The target is an NfeD-like C-terminal domain-containing protein from Cyanobacteriota, and the sequence used may be just one domain of it. Its site is a patch of strands and loops with hydrophobic, polar and charged side chains.

Target sequence: MAFTTQVELFNRPGKARVERPIQPDQQGRVFYGGTYWPARFYDSAEFVNTEVASQLSVVGRQGITLLVAPLMAAVCNL

The binder is a nanobody of 122 residues with three binding loops, CDR1 to CDR3. Numbering is sequential along each chain.

Starting binder: QVQLQESGGGLVQAGGSLRLSCAVSGSISNLKRTGWYRQAPGKQREFVASILKIGIIKYRDSVKGRFTISRDNAKNTVYLQMNSLKPEDTAVYYCNAERFSDTNPFGTDHYWGQGTQVTVSS

Here is the predicted structure of the unmutated complex.
Amino acid sequence: MAFTTQVELFNRPGKARVERPIQPDQQGRVFYGGTYWPARFYDSAEFVNTEVASQLSVVGRQGITLLVAPLMAAVCNL
Amino acid sequence: QVQLQESGGGLVQAGGSLRLSCAVSGSISNLKRTGWYRQAPGKQREFVASILKIGIIKYRDSVKGRFTISRDNAKNTVYLQMNSLKPEDTAVYYCNAERFSDTNPFGTDHYWGQGTQVTVSS
Repeated sequence: MAFTTQVELFNRPGKARVERPIQPDQQGRVFYGGTYWPARFYDSAEFVNTEVASQLSVVGRQGITLLVAPLMAAVCNL
Repeated sequence: QVQLQESGGGLVQAGGSLRLSCAVSGSISNLKRTGWYRQAPGKQREFVASILKIGIIKYRDSVKGRFTISRDNAKNTVYLQMNSLKPEDTAVYYCNAERFSDTNPFGTDHYWGQGTQVTVSS
């Protein structure tokens, strides 16, 4: 598996719909921007039990994997 | 390597206020979370508050409404404003940082400061 060490955070978070639930130690899949992406929680200690069709905030990426977080709480420009 | 230095602890009477600071330095580009834990004599270390790089904030229930965590990105410093202090808040307060692992996308590296003593007298 190849992955970057650089996490890229988005200035404005997007929204994604869960397609395959995200586990603390296993990526899931979300629908975002018209297609499907692998996804991980931004922080596994903050993970939300995500069922199919629930929504999450897309806060960044690492390589092709999206980083997601709960829709609650404002996301500051980082 | 991430270095954390706490300051701002001290002795205060019940009902008083203190502001803790945590200066963060080193390899900080992939920081994920910074926060505060505390440990009273004879007790386990317990979570107090955290702030994610993306802005999500969490508090231990017993400090909600009394404590406020904040971050100054220009100074790479995280603060804990502690108001309405009670004797049960007496503890050593530790700054904690979590960083994305460079080798495991599910992994987290953890860093701790040396702690700063907060003593609240009745």

Every structure and binding effect described here is a computational prediction, not a measurement. Replacements are always in the binder, and each mutant is built from and compared with the running best, initially the starting binder.

Problem. Would you be able to tell me whether L to E at position 52 and I to L at position 54 damage the interface? In CDR2, L52 rests on target Y42, and I54 on target L9, Y42 and V59.

Solution. Yes, binding likely suffers badly, and the mutant cannot be placed reliably. E52 may be repelled by target D43 and E46, and leucine may fit the hydrophobic patch less well than isoleucine.

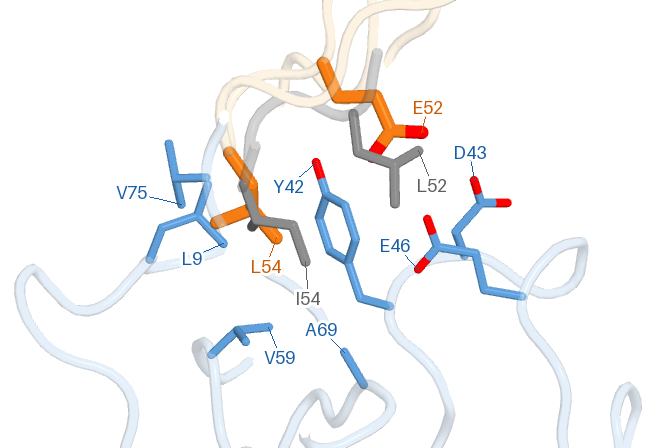
L to E at position 52 and I to L at position 54 near target L9, Y42, D43, E46 and V59, with old side chains gray, new ones orange and target residues blue. Only one of the repeated predictions is pictured each time, with dashes for its possible hydrogen bonds; the description keeps to bonds found in a majority of the models.

Problem. Consider K to A at position 53, K to R at position 58 and H to D at position 110. K53 touches target L9, K58 packs and forms a salt bridge with target E46, and H110 has no steady contact. Worth it?

Solution. Probably not; binding is predicted to fall. A53 only grazes the target. R58 keeps the salt bridge but loses the packing on E46, which binder I56 picks up. D110 makes no steady contact, though its charge may suit this acidic site poorly.

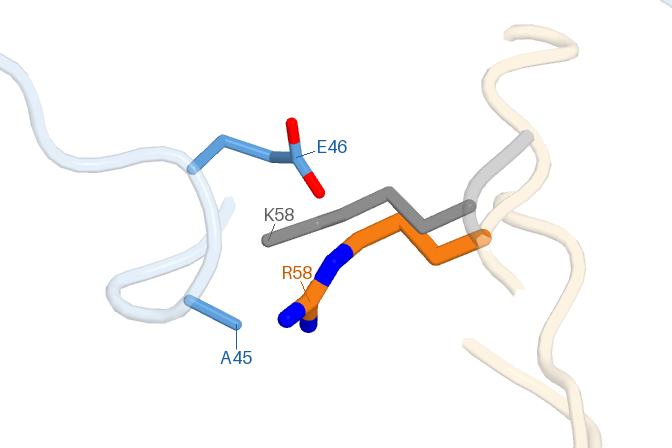
K to R at position 58 beside target A45 and E46.

Problem. Should I expect L to E at position 31, R to T at position 33 and L to K at position 52 to leave binding intact, or change it? L31 brushes target Y42, L52 rests on it, and R33 forms salt bridges with target D43 and E46.

Solution. Change it, for the worse, by prediction. E31 still brushes Y42, and T33 hardly reaches D43. K52 stays on Y42 and takes over both salt bridges, so supplying the charge from another position is apparently not enough in this combination.

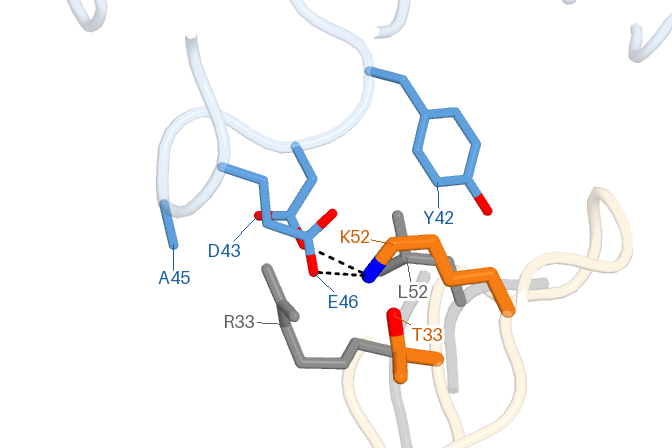
L to K at position 52 and R to T at position 33 near target Y42, D43 and E46.

Problem. I hope you don't mind my asking, but do K to R at position 32, I to V at position 56 and F to S at position 100 weaken the binder's hold? K32 packs on target Y42 and D43, with a backbone hydrogen bond to the first and a salt bridge to the second. I56 has no steady contact, and F100 lies against target V7 and Y42.

Solution. Yes, the predicted hold is greatly reduced, with no dependable pose. Losing the F100 ring is a plausible cause, since small, polar serine cannot cover the same hydrophobic surface.

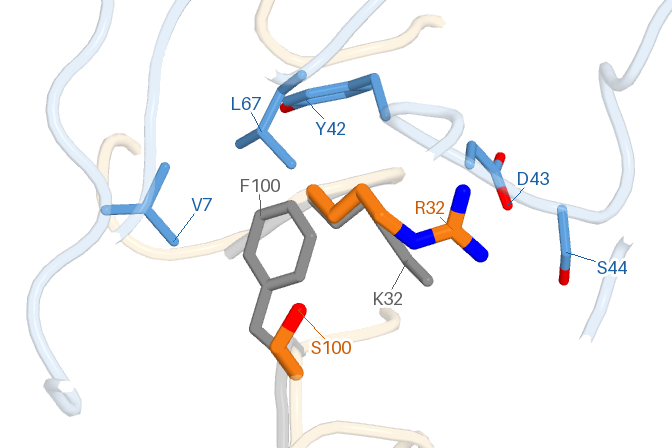
K to R at position 32 and F to S at position 100, laid onto the earlier design's pose near target V7, Y42 and D43.

Problem. Would R to H at position 33 and F to Y at position 106 disrupt binding? R33 pairs with target D43 and E46, while F106, in CDR3, lies on target D25, Q26, Q27 and R40.

Solution. Yes, modelled binding is severely disrupted, and the binder's placement becomes uncertain. Histidine is shorter than arginine and mostly neutral, so it probably cannot maintain the salt bridges. The tyrosine's effect cannot be separated out.

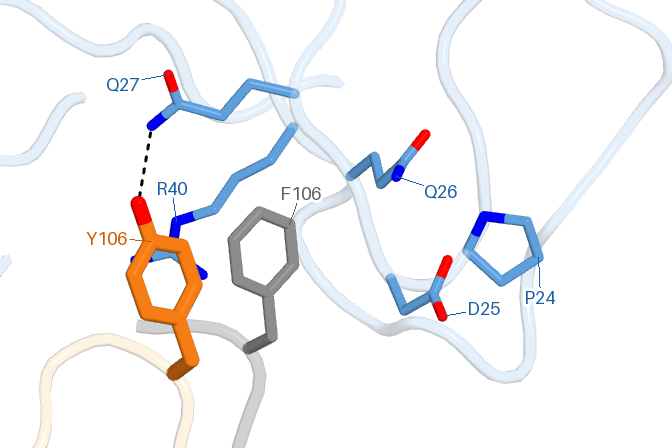
F to Y at position 106 beside target D25, Q26, Q27 and R40.

Problem. Would you be able to tell me whether G to W at position 55 and P to M at position 105 damage the interface? G55 has no steady contact, and the P105 backbone hydrogen-bonds to target R40.

Solution. Yes, binding likely suffers. W55 only skims target A74. M105 keeps the hydrogen bond and reaches target F3, but binder K32 stops packing on target D43. Replacing flexible glycine or rigid proline may alter a loop's shape.

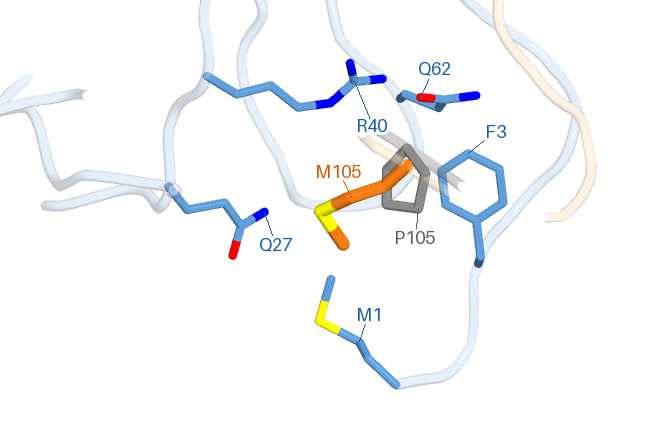
P to M at position 105 near target M1, F3 and R40.

Problem. Consider G to Y at position 55 and K to L at position 58. G55 has no lasting partner, while K58 packs and pairs with target E46. Worth it?

Solution. Probably not; binding is predicted to fall steeply, and no trustworthy pose emerges. Leucine cannot form the salt bridge. Both aromatic replacements at position 55 also appear in poorer mutants, so that turn may need glycine.

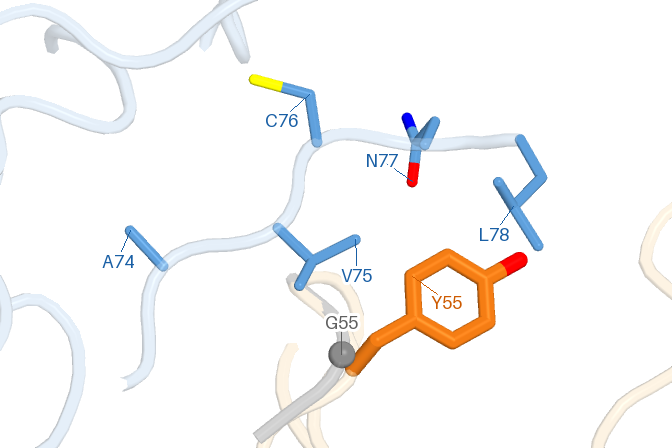
G to Y at position 55 near target residues A74 to L78.

Problem. Should I expect K to G at position 53 and H to N at position 110 to leave binding intact, or change it? K53 rests on target L9, and H110 has no steady contact.

Solution. Leave it intact, according to the prediction, though the running best stays. G53 trades the L9 contact for a backbone hydrogen bond to target Y42, and N110 stays clear. Binder E98 no longer sits close to the like-charged target D43. The K53 side chain seems dispensable.

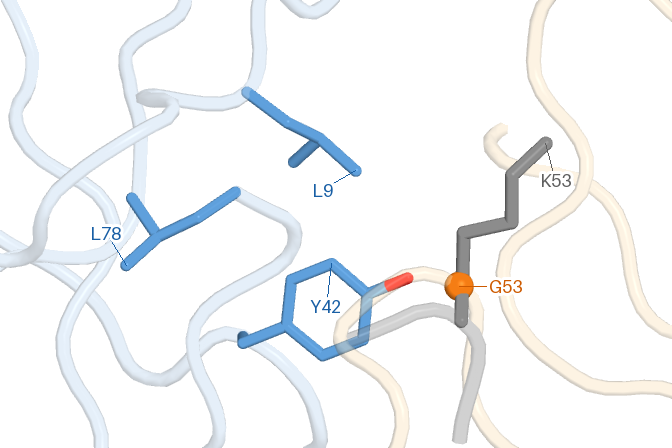
K to G at position 53 near target L9 and Y42.

Problem. I hope you don't mind my asking, but do L to M at position 52 and I to F at position 56 weaken the binder's hold? L52 packs only on target Y42, and I56 has no steady contact.

Solution. No, the predicted hold becomes firmer, and this mutant is the new running best. M52 spreads across target Y42, D43, E46 and F47. F56 settles against target F47, A69, P70, M72, V75 and L78. Flexible methionine and a broad ring probably bury enough hydrophobic surface to outweigh the loss of the salt bridge between binder K32 and target D43.

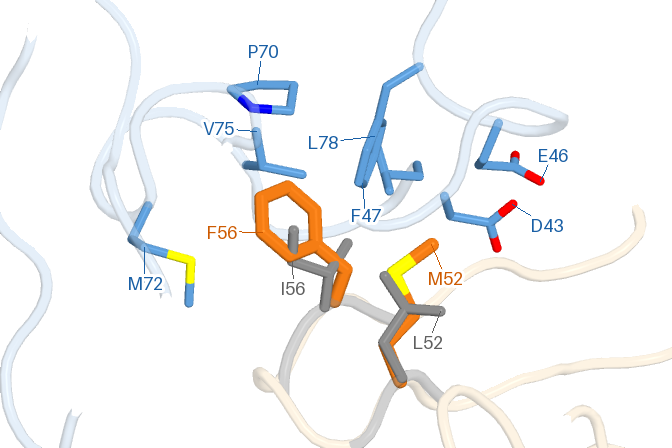
I to F at position 56 and L to M at position 52 among target D43, E46, F47, P70 and M72.

Problem. Would D to Q at position 102, P to R at position 105 and F to W at position 106 disrupt binding? D102 makes backbone hydrogen bonds with target T4. P105 touches T4 and bonds through its backbone to target R40, and F106 lies on target D25, Q26 and R40.

Solution. No, they enhance predicted binding, and all three enter the running best. The old contacts persist. R105 adds hydrogen bonds to target Q27 and T65, despite the like charge of R40 nearby. W106 also covers Q27, and binder T103 meets target M1. A long hydrogen-bond donor and a wider ring plausibly suit this polar surface.

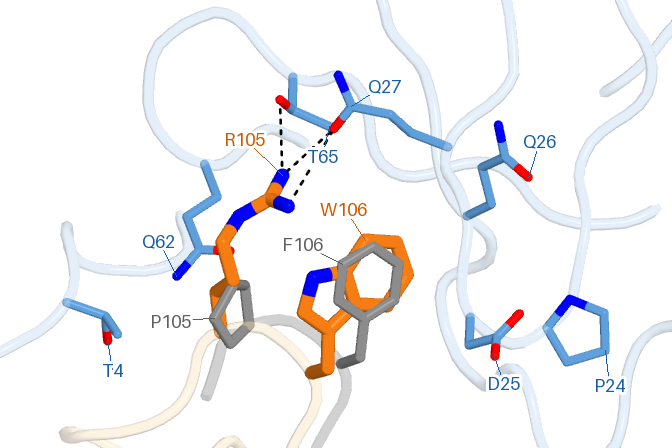
F to W at position 106 and P to R at position 105 near target T4, D25, Q27 and T65.

Problem. Would you be able to tell me whether N to I at position 30 and L to A at position 31 damage the interface? In CDR1, N30 grazes target Q6 and V7, and L31 grazes target Y42.

Solution. No, binding likely holds, and the running best stays. I30 has no steady contact, A31 still grazes Y42, and binder F100 gains contact with target L67. Both replaced side chains probably contributed little at the rim.

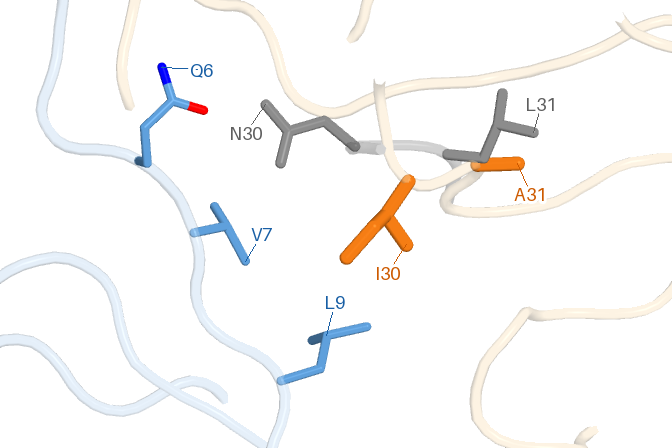
N to I at position 30 and L to A at position 31 near target Q6, V7 and L9.

Problem. Consider N to Q at position 30 and N to Q at position 104. N30 brushes target Q6 and V7, and N104 brushes target T4. Worth it?

Solution. Probably, yes. A gain in binding is predicted, and both replacements join the running best. Q30 has no steady contact, and Q104 still only brushes T4. Binder K58 gains packing on target L78, while binder S101 and Q102 each lose a backbone hydrogen bond to T4, and R105 one to target R40. These contacts do not explain the gain.

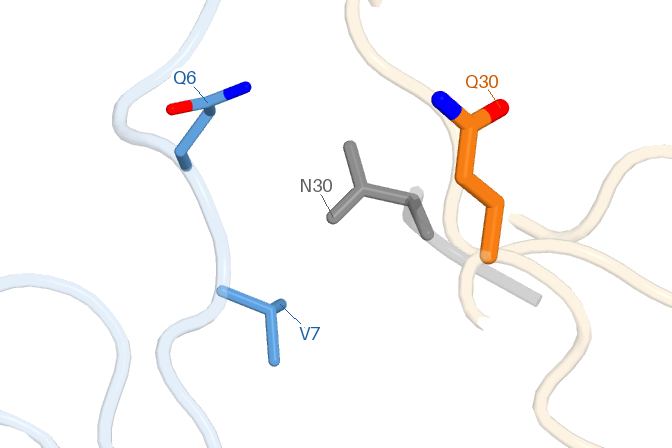
N to Q at position 30 near target Q6 and V7.

Problem. Should I expect Q to L at position 30 and I to V at position 57 to leave binding intact, or change it? Q30 has no steady contact, and I57 just reaches target C76.

Solution. Change it, for the worse, the prediction says. L30 packs on target V7 and V57 still skims C76, but binder Q102 loses its packing on target F3. The new contact may come at the cost of how CDR3 sits.

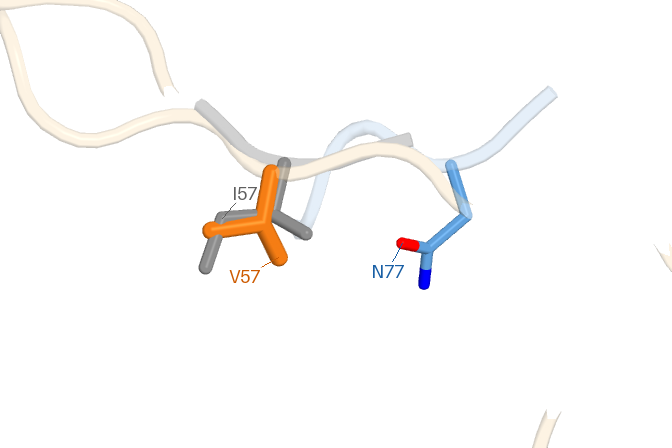
I to V at position 57 near target N77.

Problem. I hope you don't mind my asking, but do E to R at position 98, F to L at position 100 and R to I at position 105 weaken the binder's hold? E98 sits near the like-charged target D43, F100 covers target V7, Y42 and L67, and R105 hydrogen-bonds to target T65.

Solution. Yes, the modelled hold drops sharply, leaving no reliable pose. Leucine lacks the broad ring and isoleucine cannot make the side-chain hydrogen bond, but any of the three could be responsible.

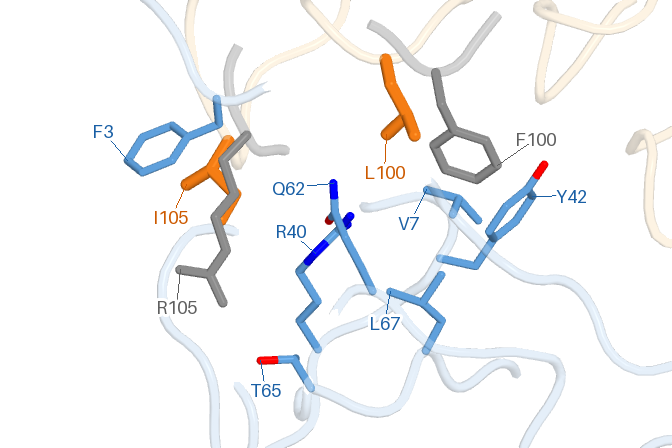
F to L at position 100 and R to I at position 105 near target V7, Y42, T65 and L67.

Problem. Would T to V at position 34, K to V at position 53 and I to V at position 57 disrupt binding? T34 has no steady contact, K53 rests on target L9, and I57 skims target C76.

Solution. No, predicted binding looks undisturbed, and the running best stays. V34 makes no steady contact, and the other valines touch only lightly. Binder R105 gains a backbone hydrogen bond to target Q62 and W106 meets target D25, while R33 loses packing on target E46. V57 seems tolerated, casting suspicion on L30 in the earlier pairing.

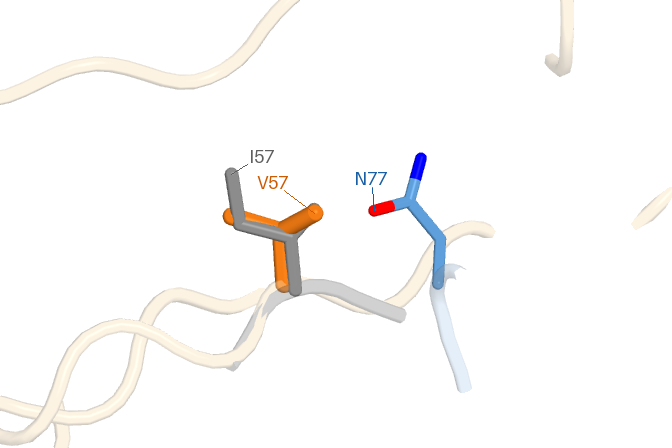
I to V at position 57 beside target N77.

Problem. Would you be able to tell me whether I to G at position 54 and F to S at position 56 damage the interface? I54 packs on target Y42 and V59, and F56 on target F47, A69, P70, M72 and C76.

Solution. Yes, binding likely suffers heavily, and the binder finds no convincing position. Glycine and serine presumably leave both hydrophobic patches uncovered.

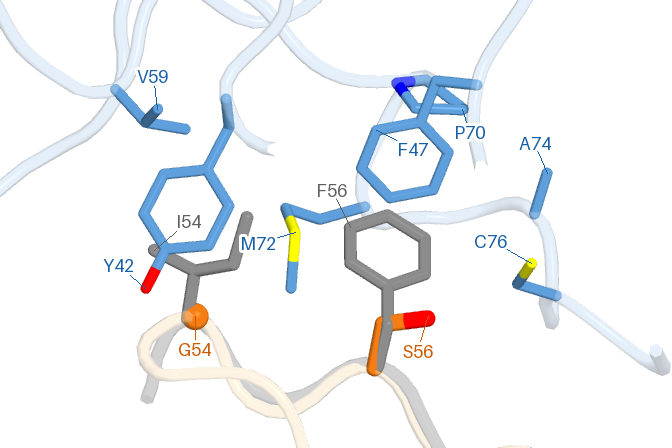
F to S at position 56 and I to G at position 54, laid onto the earlier design's pose near target Y42, F47, V59 and M72.

Problem. Consider E to R at position 98 and R to K at position 105. E98 lies close to the negative target D43, and R105 hydrogen-bonds to target T65. Worth it?

Solution. Probably not; a large fall in binding is predicted. R98 packs and pairs with D43, but binder R33 loses its own salt bridge there, suggesting that the arginines compete. K105 misses T65 and only brushes target F3 and T5. Binder K58 and Q102 also lose their packing on target L78 and F3, respectively.

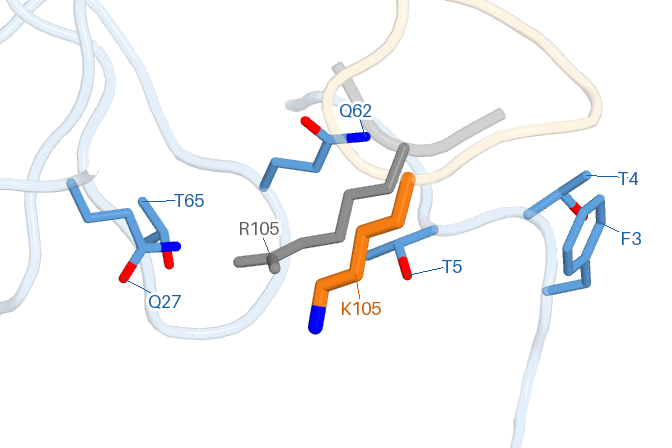
R to K at position 105 near target F3, T5 and T65.

Problem. Should I expect K to R at position 58 and W to L at position 106 to leave binding intact, or change it? K58 pairs with target E46 and rests on target L78, while W106 covers target Q27 and R40.

Solution. Change it, much for the worse, by prediction. R58 keeps the salt bridge but leaves L78. L106 retains R40 and trades Q27 for packing and a backbone hydrogen bond with target Q62, while binder F56 gains target V75. Leucine may be a poor substitute for the flat ring, though R58 also appeared in an earlier weakened mutant.

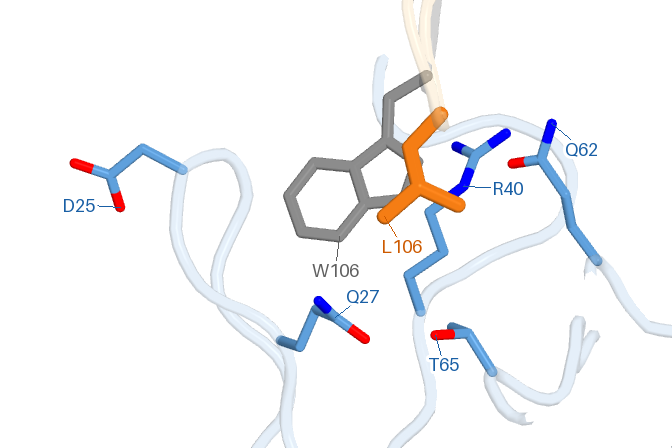
W to L at position 106 near target Q27, R40 and Q62.

Problem. I hope you don't mind my asking, but do I to L at position 54, F to L at position 56 and F to S at position 100 weaken the binder's hold? I54 touches target Y42 and V59, F56 fills the patch around target F47 and M72, and F100 covers target V7, Y42 and L67.

Solution. Yes, the predicted hold is far weaker, and no pose is credible. Two rings go at once, and leucine's different branching at position 54 may add to the cost.

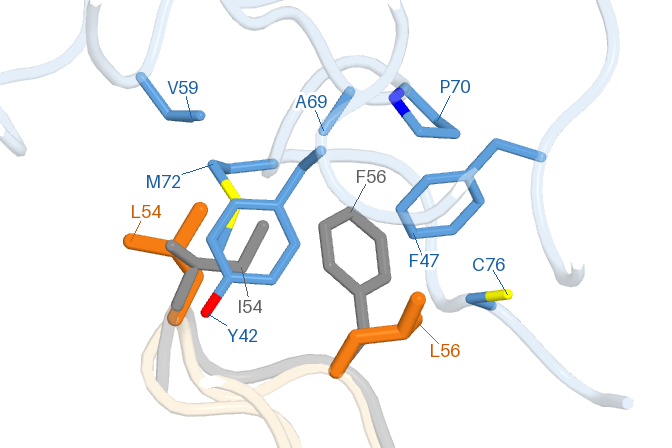
F to L at position 56 and I to L at position 54, laid onto the earlier design's pose near target Y42, F47, V59 and M72.

The best design overall is the mutant that introduced Q30 and Q104, which also carries M52, F56, Q102, R105 and W106. It is predicted to bind far better than the start, with a confidently modelled interface.

Final binder: QVQLQESGGGLVQAGGSLRLSCAVSGSISQLKRTGWYRQAPGKQREFVASIMKIGFIKYRDSVKGRFTISRDNAKNTVYLQMNSLKPEDTAVYYCNAERFSQTQRWGTDHYWGQGTQVTVSS

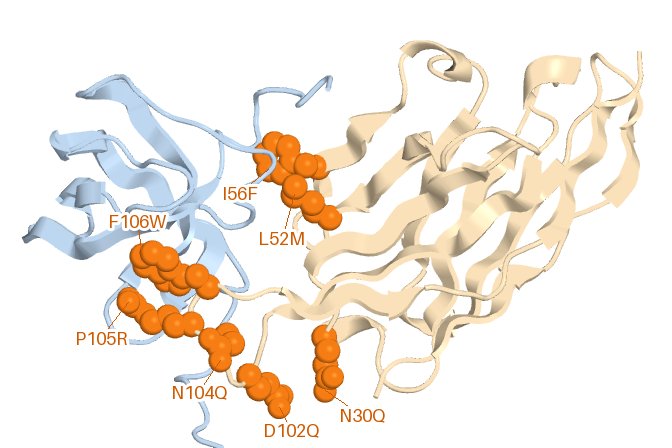
The whole final complex, with the target pale blue, the binder pale orange and side chains that differ from the start as orange spheres.

Because replacements always came in groups, what this target wants is an inference. The predictions favor a hydrophobic core around target Y42: flexible M52, branched I54 and aromatic F100, with the binder's K32 alongside and F56 on the neighboring patch at target F47 and M72. They favor positive R33 and K58 facing target D43 and E46. In CDR3, they favor backbone pairing from position 102 to target T4, arginine at 105 reaching target T65, and tryptophan at 106 over target Q27 and R40.

Binder positions 31, 34, 53 and 57 look more forgiving. The predictions discourage charge at 52, bulky rings at 55, and replacing R33, I54, K58 or the rings at 56 and 100 with the alternatives tried. They also discourage arginine at 98, even though it turns an apparent repulsion into a salt bridge.